# Reading a nanobody interface through its mutations

The target is a DUF1799 domain-containing protein from Variovorax, possibly one domain of it: MANGDGPPPFELWPEHQEAFEVFHACRTQWRVVAGAAGAWFQGLDFGAVDVAMRRLGIPRARQREVFLQLQVMEDEGIAVLNV

The starting binder is a 126-residue nanobody (VHH): QVQLVESGGGLVQAGGSLRLSCAASGNLYDINIYGWYRQTPGSQRELVATIVDQGGNFAGNTNYVDSVKGRFTISGDNAKNTVYLQMSSLKPEDTAVYYCNLNDYDPYTLRKYDYWGQGTQVTVSS

Folding the sequences together gives this model.
């Protein structure tokens, strides 16, 4: 969904579109630990990320770059989800 | 908006069992962290049990406070958007108001929404 009225979301950066598609496909693939203080989000399941890249047709030559971009999105998710 | 409705509390003798329910009404995002908390007068709420739902899968991602391990079981039913706390081998020290908590996370937009139920009284007599 495009966000025309707020700050640009990730999907407004075409060079990161592949990484964002992987991030979205993995939206239910977070490693989350239930504990005494509630829940803690540890990051994305890298096995699920690998599957998502293959099923989305991301070429092998692009996977390193897409993975690094995904890790930036993962870090933002960790920061926001664990507040 | 989401509302949580607890039910299943009541009076029970020590050694007895109760099943609490927490039904979530409204639209939920993809990651849902439910917690049962309990509170006695003059104390802060204590987390009792947690269960994580990712995309309708409640499997196995639970935690319990030590004092209830082996006696209480948290579980979920995705079709009903309902979480349960099965309480067995109840002790007088389990007497409290029990609250359901939901942290509803949208992992796409990275937004978090926190909800609480009204509470249900559990009283365990000797």
């Amino acid at each position: 969904m495009a966000n025309g009225d707020g700050p640009p979301p990730f999907e407004l950066w075409p060079e990161h579109q592949e990484a964002f598609e992987v991030f979205h496909a993995c939206r239910t693939q977070w490693r989350v630990v239930a504990g005494a203080a509630g829940a803690w989000f540890q990051g994305l399941d890298f096995g699920a990320v690998d599957v998502a890249m293959r099923r989305l047709g991301i070429p092998r030559a692009r996977q390193r770059e897409v993975f690094l971009q995904l890790q930036v999105m993962e870090d933002e998710g960790i920061a926001v989800l664990n507040v | 908006q989401v509302q949580l409705v607890e039910s299943g509390g009541g009076l029970v003798q020590a050694g007895g069992s109760l099943r609490l329910s927490c039904a979530a009404s409204g639209n939920l995002y993809d990651i849902n962290i439910y917690g049962w908390y309990r509170q006695t007068p003059g104390s802060q709420r204590e987390l009792v049990a947690t269960i994580v739902d990712q995309g309708g899968n409640f499997a196995g991602n639970t935690n319990y406070v030590d004092s209830v391990k082996g006696r209480f079981t948290i579980s979920g039913d995705n079709a009903k958007n309902t979480v349960y706390l099965q309480m067995s081998s109840l002790k007088p020290e389990d007497t409290a108001v029990y609250y359901c908590n939901l942290n509803d996370y949208d992992p796409y937009t990275l937004r978090k929404y926190d909800y609480w139920g009204q509470g249900t009284q559990v009283t365990v007599s000797s």

The target's site includes a helical surface (Phe20, Phe23, His24 and the stretch from Met73 to Leu81), strands carrying Trp30, Val32 and Phe41, and nearby loops. The nanobody's CDR3 loop lies mainly against the helices, while CDR1, CDR2 and part of the framework meet the strands and loops. Numbering is sequential along each chain, rather than by an antibody scheme.

All structures and binding effects here are computed, and none has been measured. Each trial mutates the best nanobody so far, called the parent sequence, and is compared with it.

## Trial 1

What does p.Val52Pro do in CDR2?

Prediction: Binding is greatly reduced, and the parent sequence stays. Valine rests against the target's Val32, whereas the proline variant has no reliable placement. Proline restricts the backbone and lacks an amide hydrogen, so it may distort this part of CDR2.

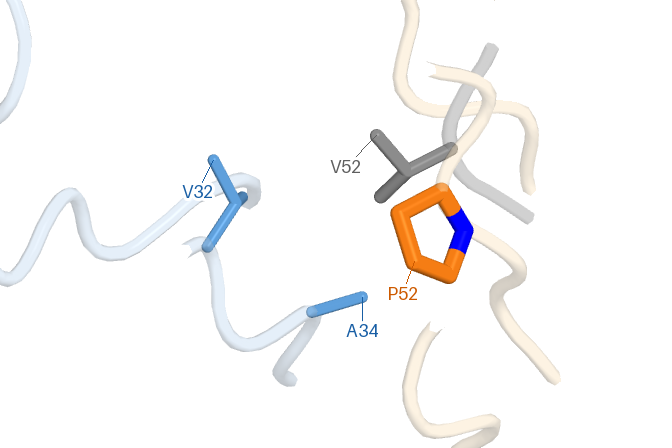
The p.Val52Pro mutation near target Val32 and Ala34, with the old side chain gray, the new one orange and target residues blue. Throughout, dashed lines are the polar contacts of just the one model drawn; the text counts only contacts that most of the models share.

## Trial 2

How does CDR1 respond to p.Ile31Phe?

Prediction: The mutation is predicted to impair binding and is dropped. Isoleucine fits against the target's Trp30 and Phe41, but with phenylalanine the complex cannot be modelled with confidence. Both are hydrophobic, so the ring's size or shape is the likely difficulty.

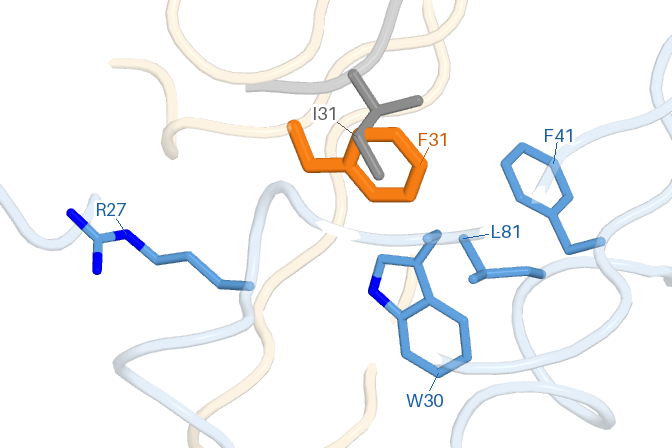
The p.Ile31Phe mutation with target Arg27, Trp30, Phe41 and Leu81.

## Trial 3

What follows from p.Tyr105Met in CDR3?

Prediction: The modelled interface improves, and Met105 enters the parent sequence. Methionine touches the target's Phe41 and Leu81, just as tyrosine does, and the binder's Gln54 gains contact with target Gln29. With its partners unchanged, position 105 may simply suit a side chain without a polar hydroxyl.

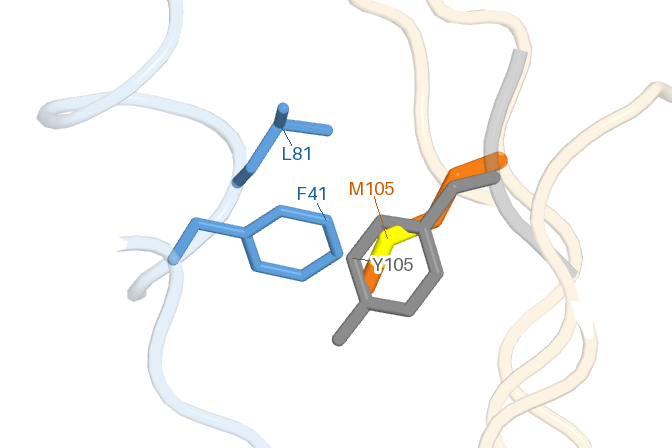
The p.Tyr105Met mutation with target Phe41 and Leu81.

## Trial 4

What is the effect of p.Lys112Leu in CDR3?

Prediction: Predicted affinity is much lower, so lysine stays. It lies against the target's Val80 and hydrogen bonds to the backbone of Val80 and the terminal Val83. Leucine only grazes Val80, and some CDR2 contacts disappear too. These backbone groups probably favor a polar partner, even though they belong to hydrophobic residues.

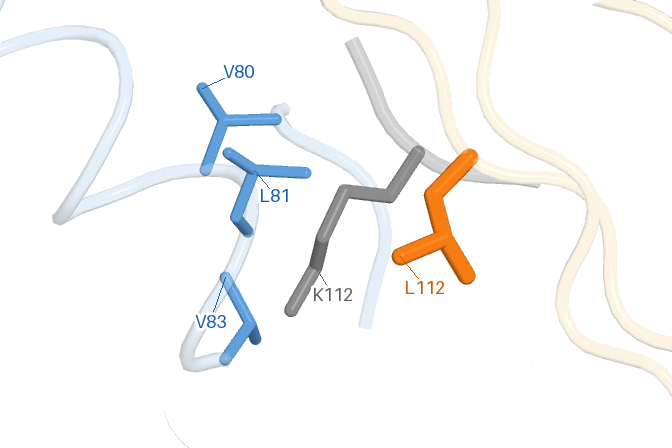
The p.Lys112Leu mutation with target Val80, Leu81 and Val83.

## Trial 5

With Met105 present, how does p.Ile31Phe fare?

Prediction: It is predicted to impair binding severely and is again set aside. Isoleucine's contacts with target Trp30 and Phe41 give way to an uncertain binding arrangement. The same result in a second background suggests that the ring fits poorly here.

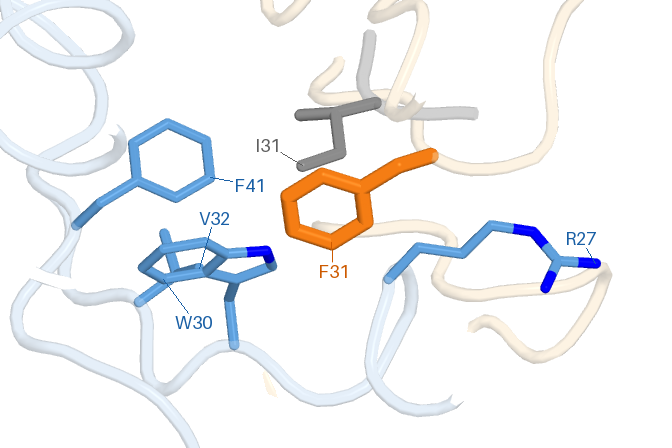
The p.Ile31Phe mutation with target Arg27, Trp30, Val32 and Phe41.

## Trial 6

What happens with p.Met105Phe in CDR3?

Prediction: Predicted binding is improved, and Phe105 is carried forward. The side chain leaves the target's Phe41, keeps Leu81 and adds Gly77 and Val80. The binder's Val52 shifts from target Val32 to Phe41, and binder Asn63 and Lys112 gain hydrogen bonds to the target backbone, although binder Ile33 and Thr50 lose contacts. Phenylalanine offers tyrosine's ring without its hydroxyl, which plausibly suits this nonpolar helix face.

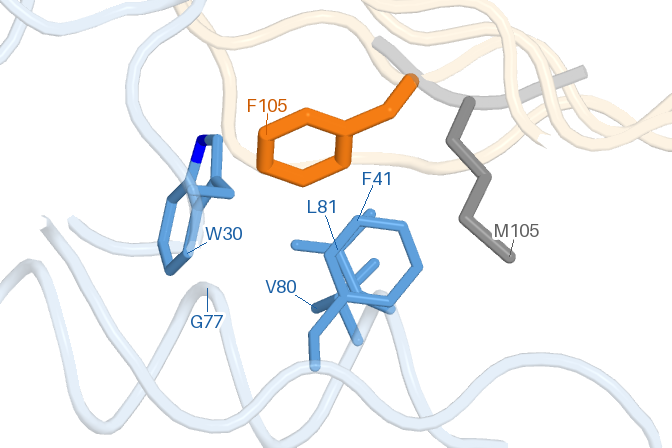
The p.Met105Phe mutation with target Trp30, Phe41, Gly77, Val80 and Leu81.

## Trial 7

Where does p.Leu110Gln, in CDR3, take the design?

Prediction: The modelled interface deteriorates, and leucine is retained. Leucine contacts the target's Phe10, Phe23 and Glu76. Glutamine loses Phe10 but hydrogen bonds to the backbone of target Met73 and Gly77. Those bonds apparently do not repay the cost of moving a polar amide from water into largely hydrophobic surroundings.

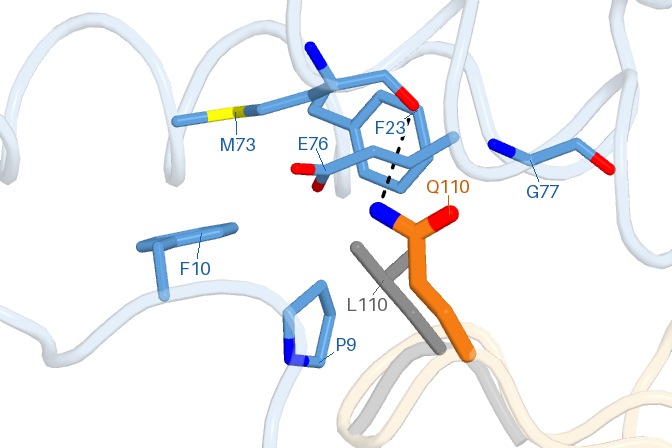
The p.Leu110Gln mutation with target Pro9, Phe10, Phe23, Met73, Glu76 and Gly77.

## Trial 8

What does p.Gln54Ser mean for CDR2?

Prediction: Predicted affinity falls sharply, leaving the parent sequence in place. Glutamine leans on the target's Trp30 and hydrogen bonds to the backbone of Gln29 and Trp30. With serine, no dependable pose emerges. It may be too short to reach this surface.

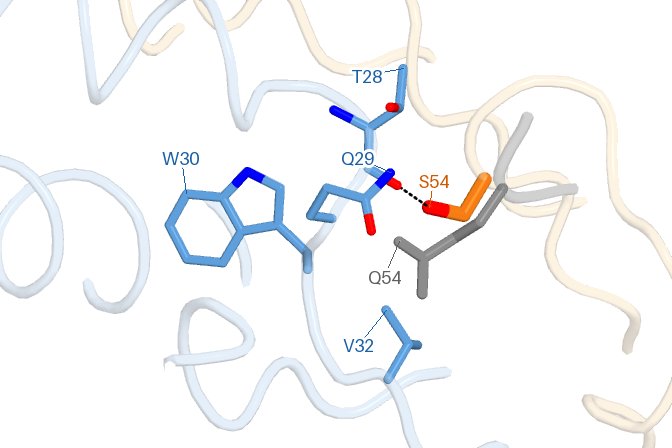
The p.Gln54Ser mutation with target Thr28, Gln29, Trp30 and Val32.

## Trial 9

How do p.Tyr108Thr and p.Lys112Val act together in CDR3?

Prediction: Binding is greatly reduced, and neither is kept. Position 108 exchanges the target's His24 for Phe20. Val112 still touches target Val80 but lacks lysine's hydrogen bonds to the backbone of Val80, Leu81 and Val83. The framework also loses contacts with target Ala37 and Gly38. This echoes trial 4, though either mutation could contribute.

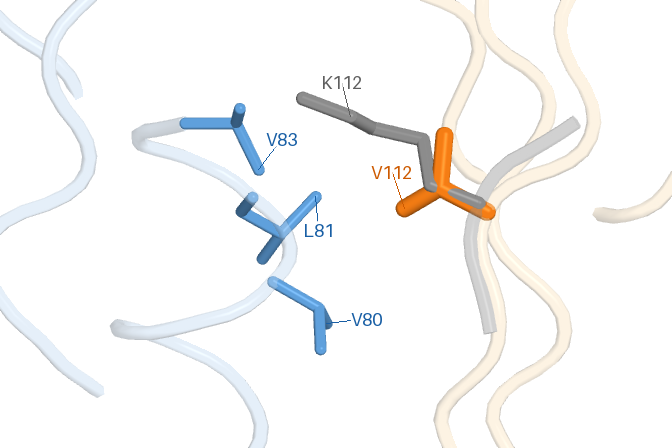
The p.Lys112Val mutation with target Val80, Leu81 and Val83.

## Trial 10

What comes of pairing p.Pro107His with p.Lys112Ser in CDR3?

Prediction: Predicted binding is essentially unchanged, and the parent sequence stands. Pro107 touches the target's Arg27 and hydrogen bonds through its backbone to target His24. Histidine loses that bond, but reaches target Phe23 and bonds to Trp30 and the Arg27 backbone. Ser112 gives up lysine's hydrogen bonds and only brushes target Val80. Gains at 107 may offset losses at 112, or a small polar residue may be tolerable there.

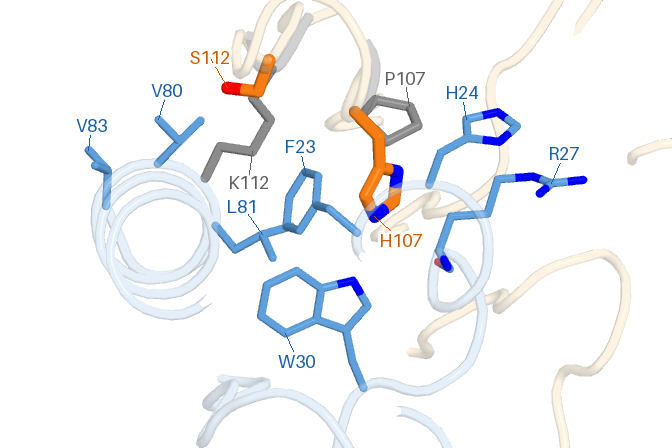
The p.Pro107His and p.Lys112Ser mutations with target Phe23, His24, Arg27, Trp30, Val80, Leu81 and Val83.

## Trial 11

What do p.Tyr108Asn and p.Leu110Lys bring to CDR3?

Prediction: The modelled interface deteriorates markedly, and both are discarded. Tyrosine rests on the target's His24, while asparagine only skims His24 and Phe20. Lys110 trades target Phe10 for Met73 and forms a salt bridge with Glu76. Burying a charge beside target Phe23 may be costly, as may losing the tyrosine ring, but the pair cannot separate these effects.

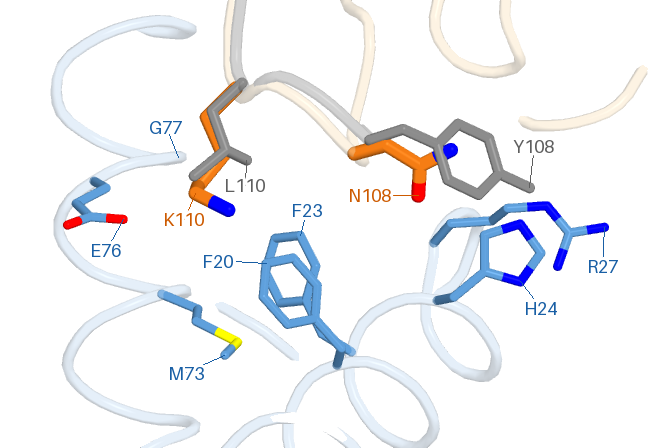
The p.Leu110Lys and p.Tyr108Asn mutations with target Phe20, Phe23, His24, Arg27, Met73, Glu76 and Gly77.

## Trial 12

How does CDR3 take p.Pro107Met combined with p.Leu110Phe?

Prediction: Predicted affinity is higher, and both join the parent sequence. Met107 loses proline's hydrogen bond to the target's His24 but extends beyond Arg27 to Trp30, Gly77 and Leu81. Phe110 keeps target Phe23 and Glu76 and exchanges Phe10 for Trp13 and Gly77. The binder's Lys112 loses some of its contacts. Larger nonpolar side chains probably fill the space between the helices more fully, though neither mutation can be credited alone.

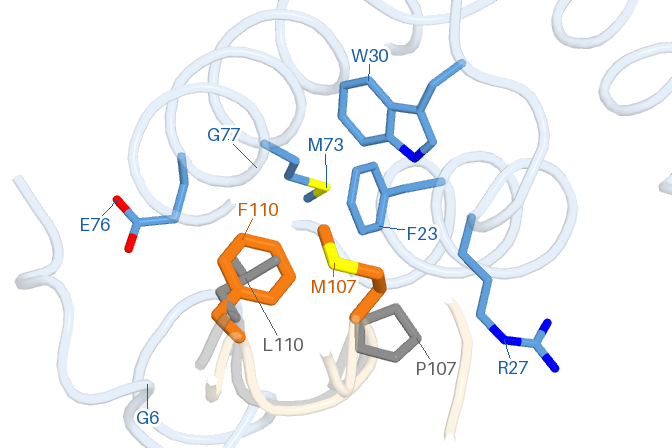
The p.Leu110Phe and p.Pro107Met mutations with target Gly6, Phe23, Arg27, Trp30, Met73, Glu76 and Gly77.

## Trial 13

Does p.Ile33Met in CDR1 make a difference?

Prediction: Binding is about the same, so isoleucine remains. It contacts the target's Phe41, whereas methionine makes only glancing contact with target Ala37 and Ala39. That loss has little apparent cost, perhaps because other binder residues also cover Phe41.

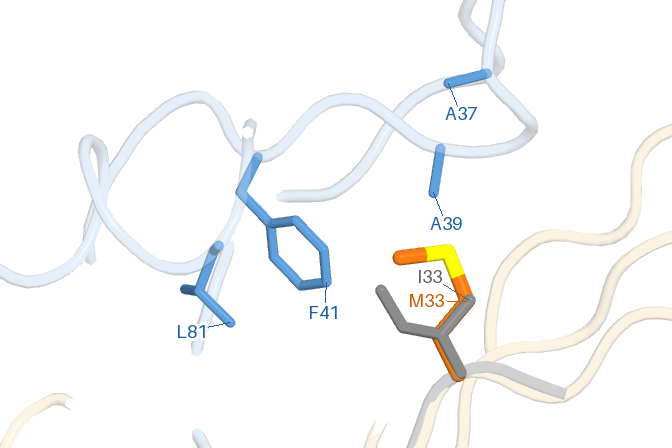
The p.Ile33Met mutation with target Ala37, Ala39, Phe41 and Leu81.

## Trial 14

What results from p.Gln54Leu in CDR2?

Prediction: The mutation is predicted to improve binding and is adopted. Leucine gives up glutamine's hydrogen bond to the target's Trp30 backbone, keeps contact with Thr28 and Trp30, and adds Val32. The binder's Asp30 swaps its salt bridge with target Arg27 for a hydrogen bond to His24. Taken with serine in trial 8, this suggests that position 54 depends more on covering the strand than on hydrogen bonding.

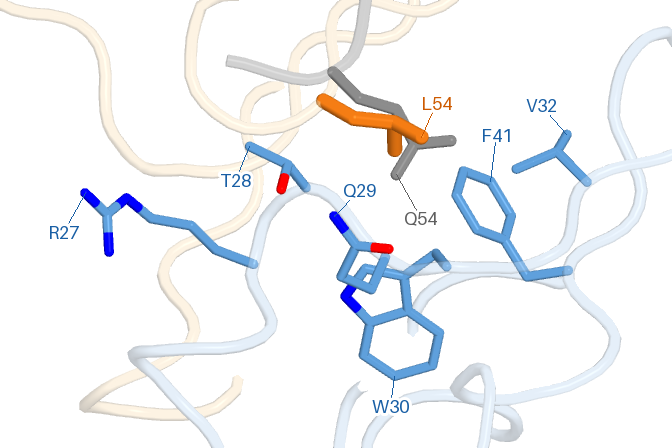
The p.Gln54Leu mutation with target Arg27, Thr28, Gln29, Trp30, Val32 and Phe41.

## Trial 15

What does p.Thr109Val change in CDR3?

Prediction: Predicted binding is reduced, and threonine stays. It has no lasting target contact, and the similarly shaped valine scarcely reaches target Asp5, so local contacts do not explain the result. Elsewhere, the binder's Leu54 loses target Thr28 and Trp30, and binder Asp30 returns from target His24 to Arg27, hinting at an indirect effect.

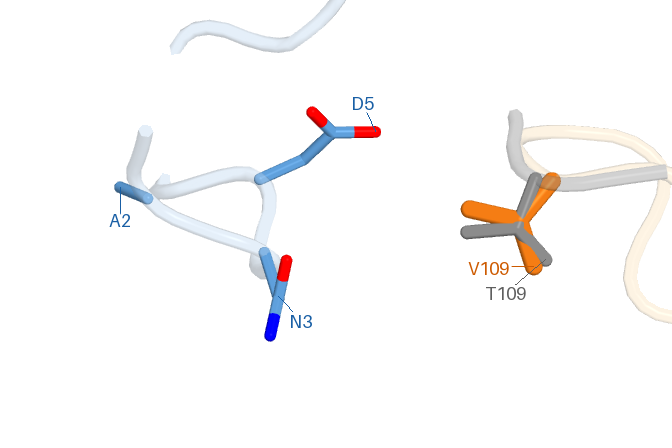
The p.Thr109Val mutation with target Ala2, Asn3 and Asp5.

## Trial 16

How does the interface respond to p.Arg111Gln in CDR3?

Prediction: Predicted affinity hardly moves, and the parent sequence is kept. Arginine only brushes the target's Gly6, and glutamine finds no steady partner. This position seems peripheral, with little need for a positive charge.

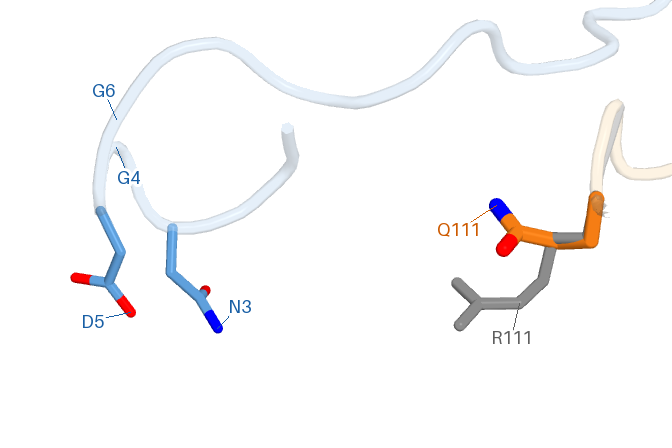
The p.Arg111Gln mutation with target Asn3, Gly4, Asp5 and Gly6.

## Trial 17

What is the joint effect of p.Phe105Gln and p.Arg111Ser in CDR3?

Prediction: The pair is predicted to impair binding strongly, and neither is retained. The nanobody shifts on the target. Gln105 touches target Phe41 in place of Val80 and Leu81, while Ser111 loses arginine's faint contact with target Gly6. Given trial 16, the polar residue at 105 is the likelier cause, although it is not tested alone.

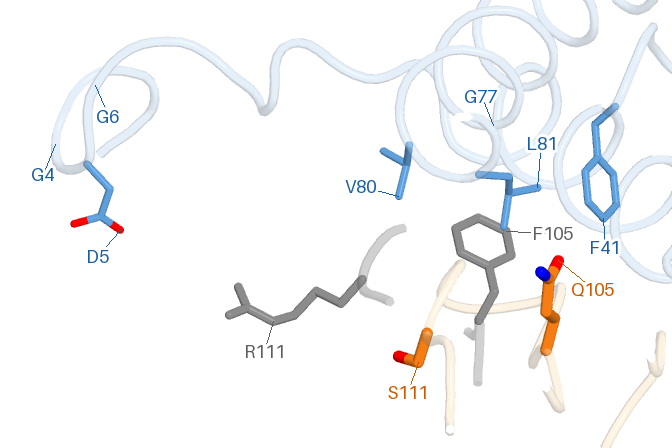
The p.Phe105Gln and p.Arg111Ser mutations with target Gly4, Asp5, Gly6, Phe41, Gly77, Val80 and Leu81.

## What this target wants from a binder

The best design comes from trial 14 and carries p.Gln54Leu, p.Tyr105Phe, p.Pro107Met and p.Leu110Phe. Its interface is modelled with confidence, and its predicted binding is far better than the starting nanobody's.

Its sequence is: QVQLVESGGGLVQAGGSLRLSCAASGNLYDINIYGWYRQTPGSQRELVATIVDLGGNFAGNTNYVDSVKGRFTISGDNAKNTVYLQMSSLKPEDTAVYYCNLNDFDMYTFRKYDYWGQGTQVTVSS

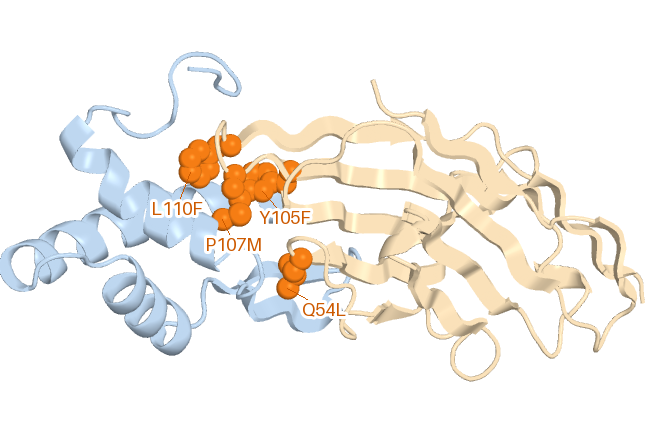
The final complex, with the target pale blue, the binder pale orange and side chains that differ from the start as orange spheres.

On the helices, the predictions favor sizeable nonpolar side chains in CDR3. The binder's Phe105 covers target Val80 and Leu81. Its Met107 spans target Phe23, His24, Arg27 and Trp30, while its Phe110 meets target Phe10, Phe23, Met73, Glu76 and Gly77. The support for these last two comes as a pair.

Along the strands, the predictions favor aliphatic residues: binder Ile31 against target Trp30 and Phe41, binder Val52 against Phe41, and binder Leu54 across target Thr28, Trp30 and Val32. Polar groups serve at the edges, where binder Lys112 and Asn63 hydrogen bond to the target backbone. Binder Tyr108, beside target Phe20, and Thr109 also seem worth keeping, though the evidence for Tyr108 comes only from paired mutations. Binder positions 33 and 111 each tolerate the one substitution tested alone.

The predictions disfavor phenylalanine at binder position 31, proline at 52, serine at 54 and a hydrophobic residue at 112. They also lean against glutamine at 105 and polar or charged residues at 110, even where these add a hydrogen bond or a salt bridge.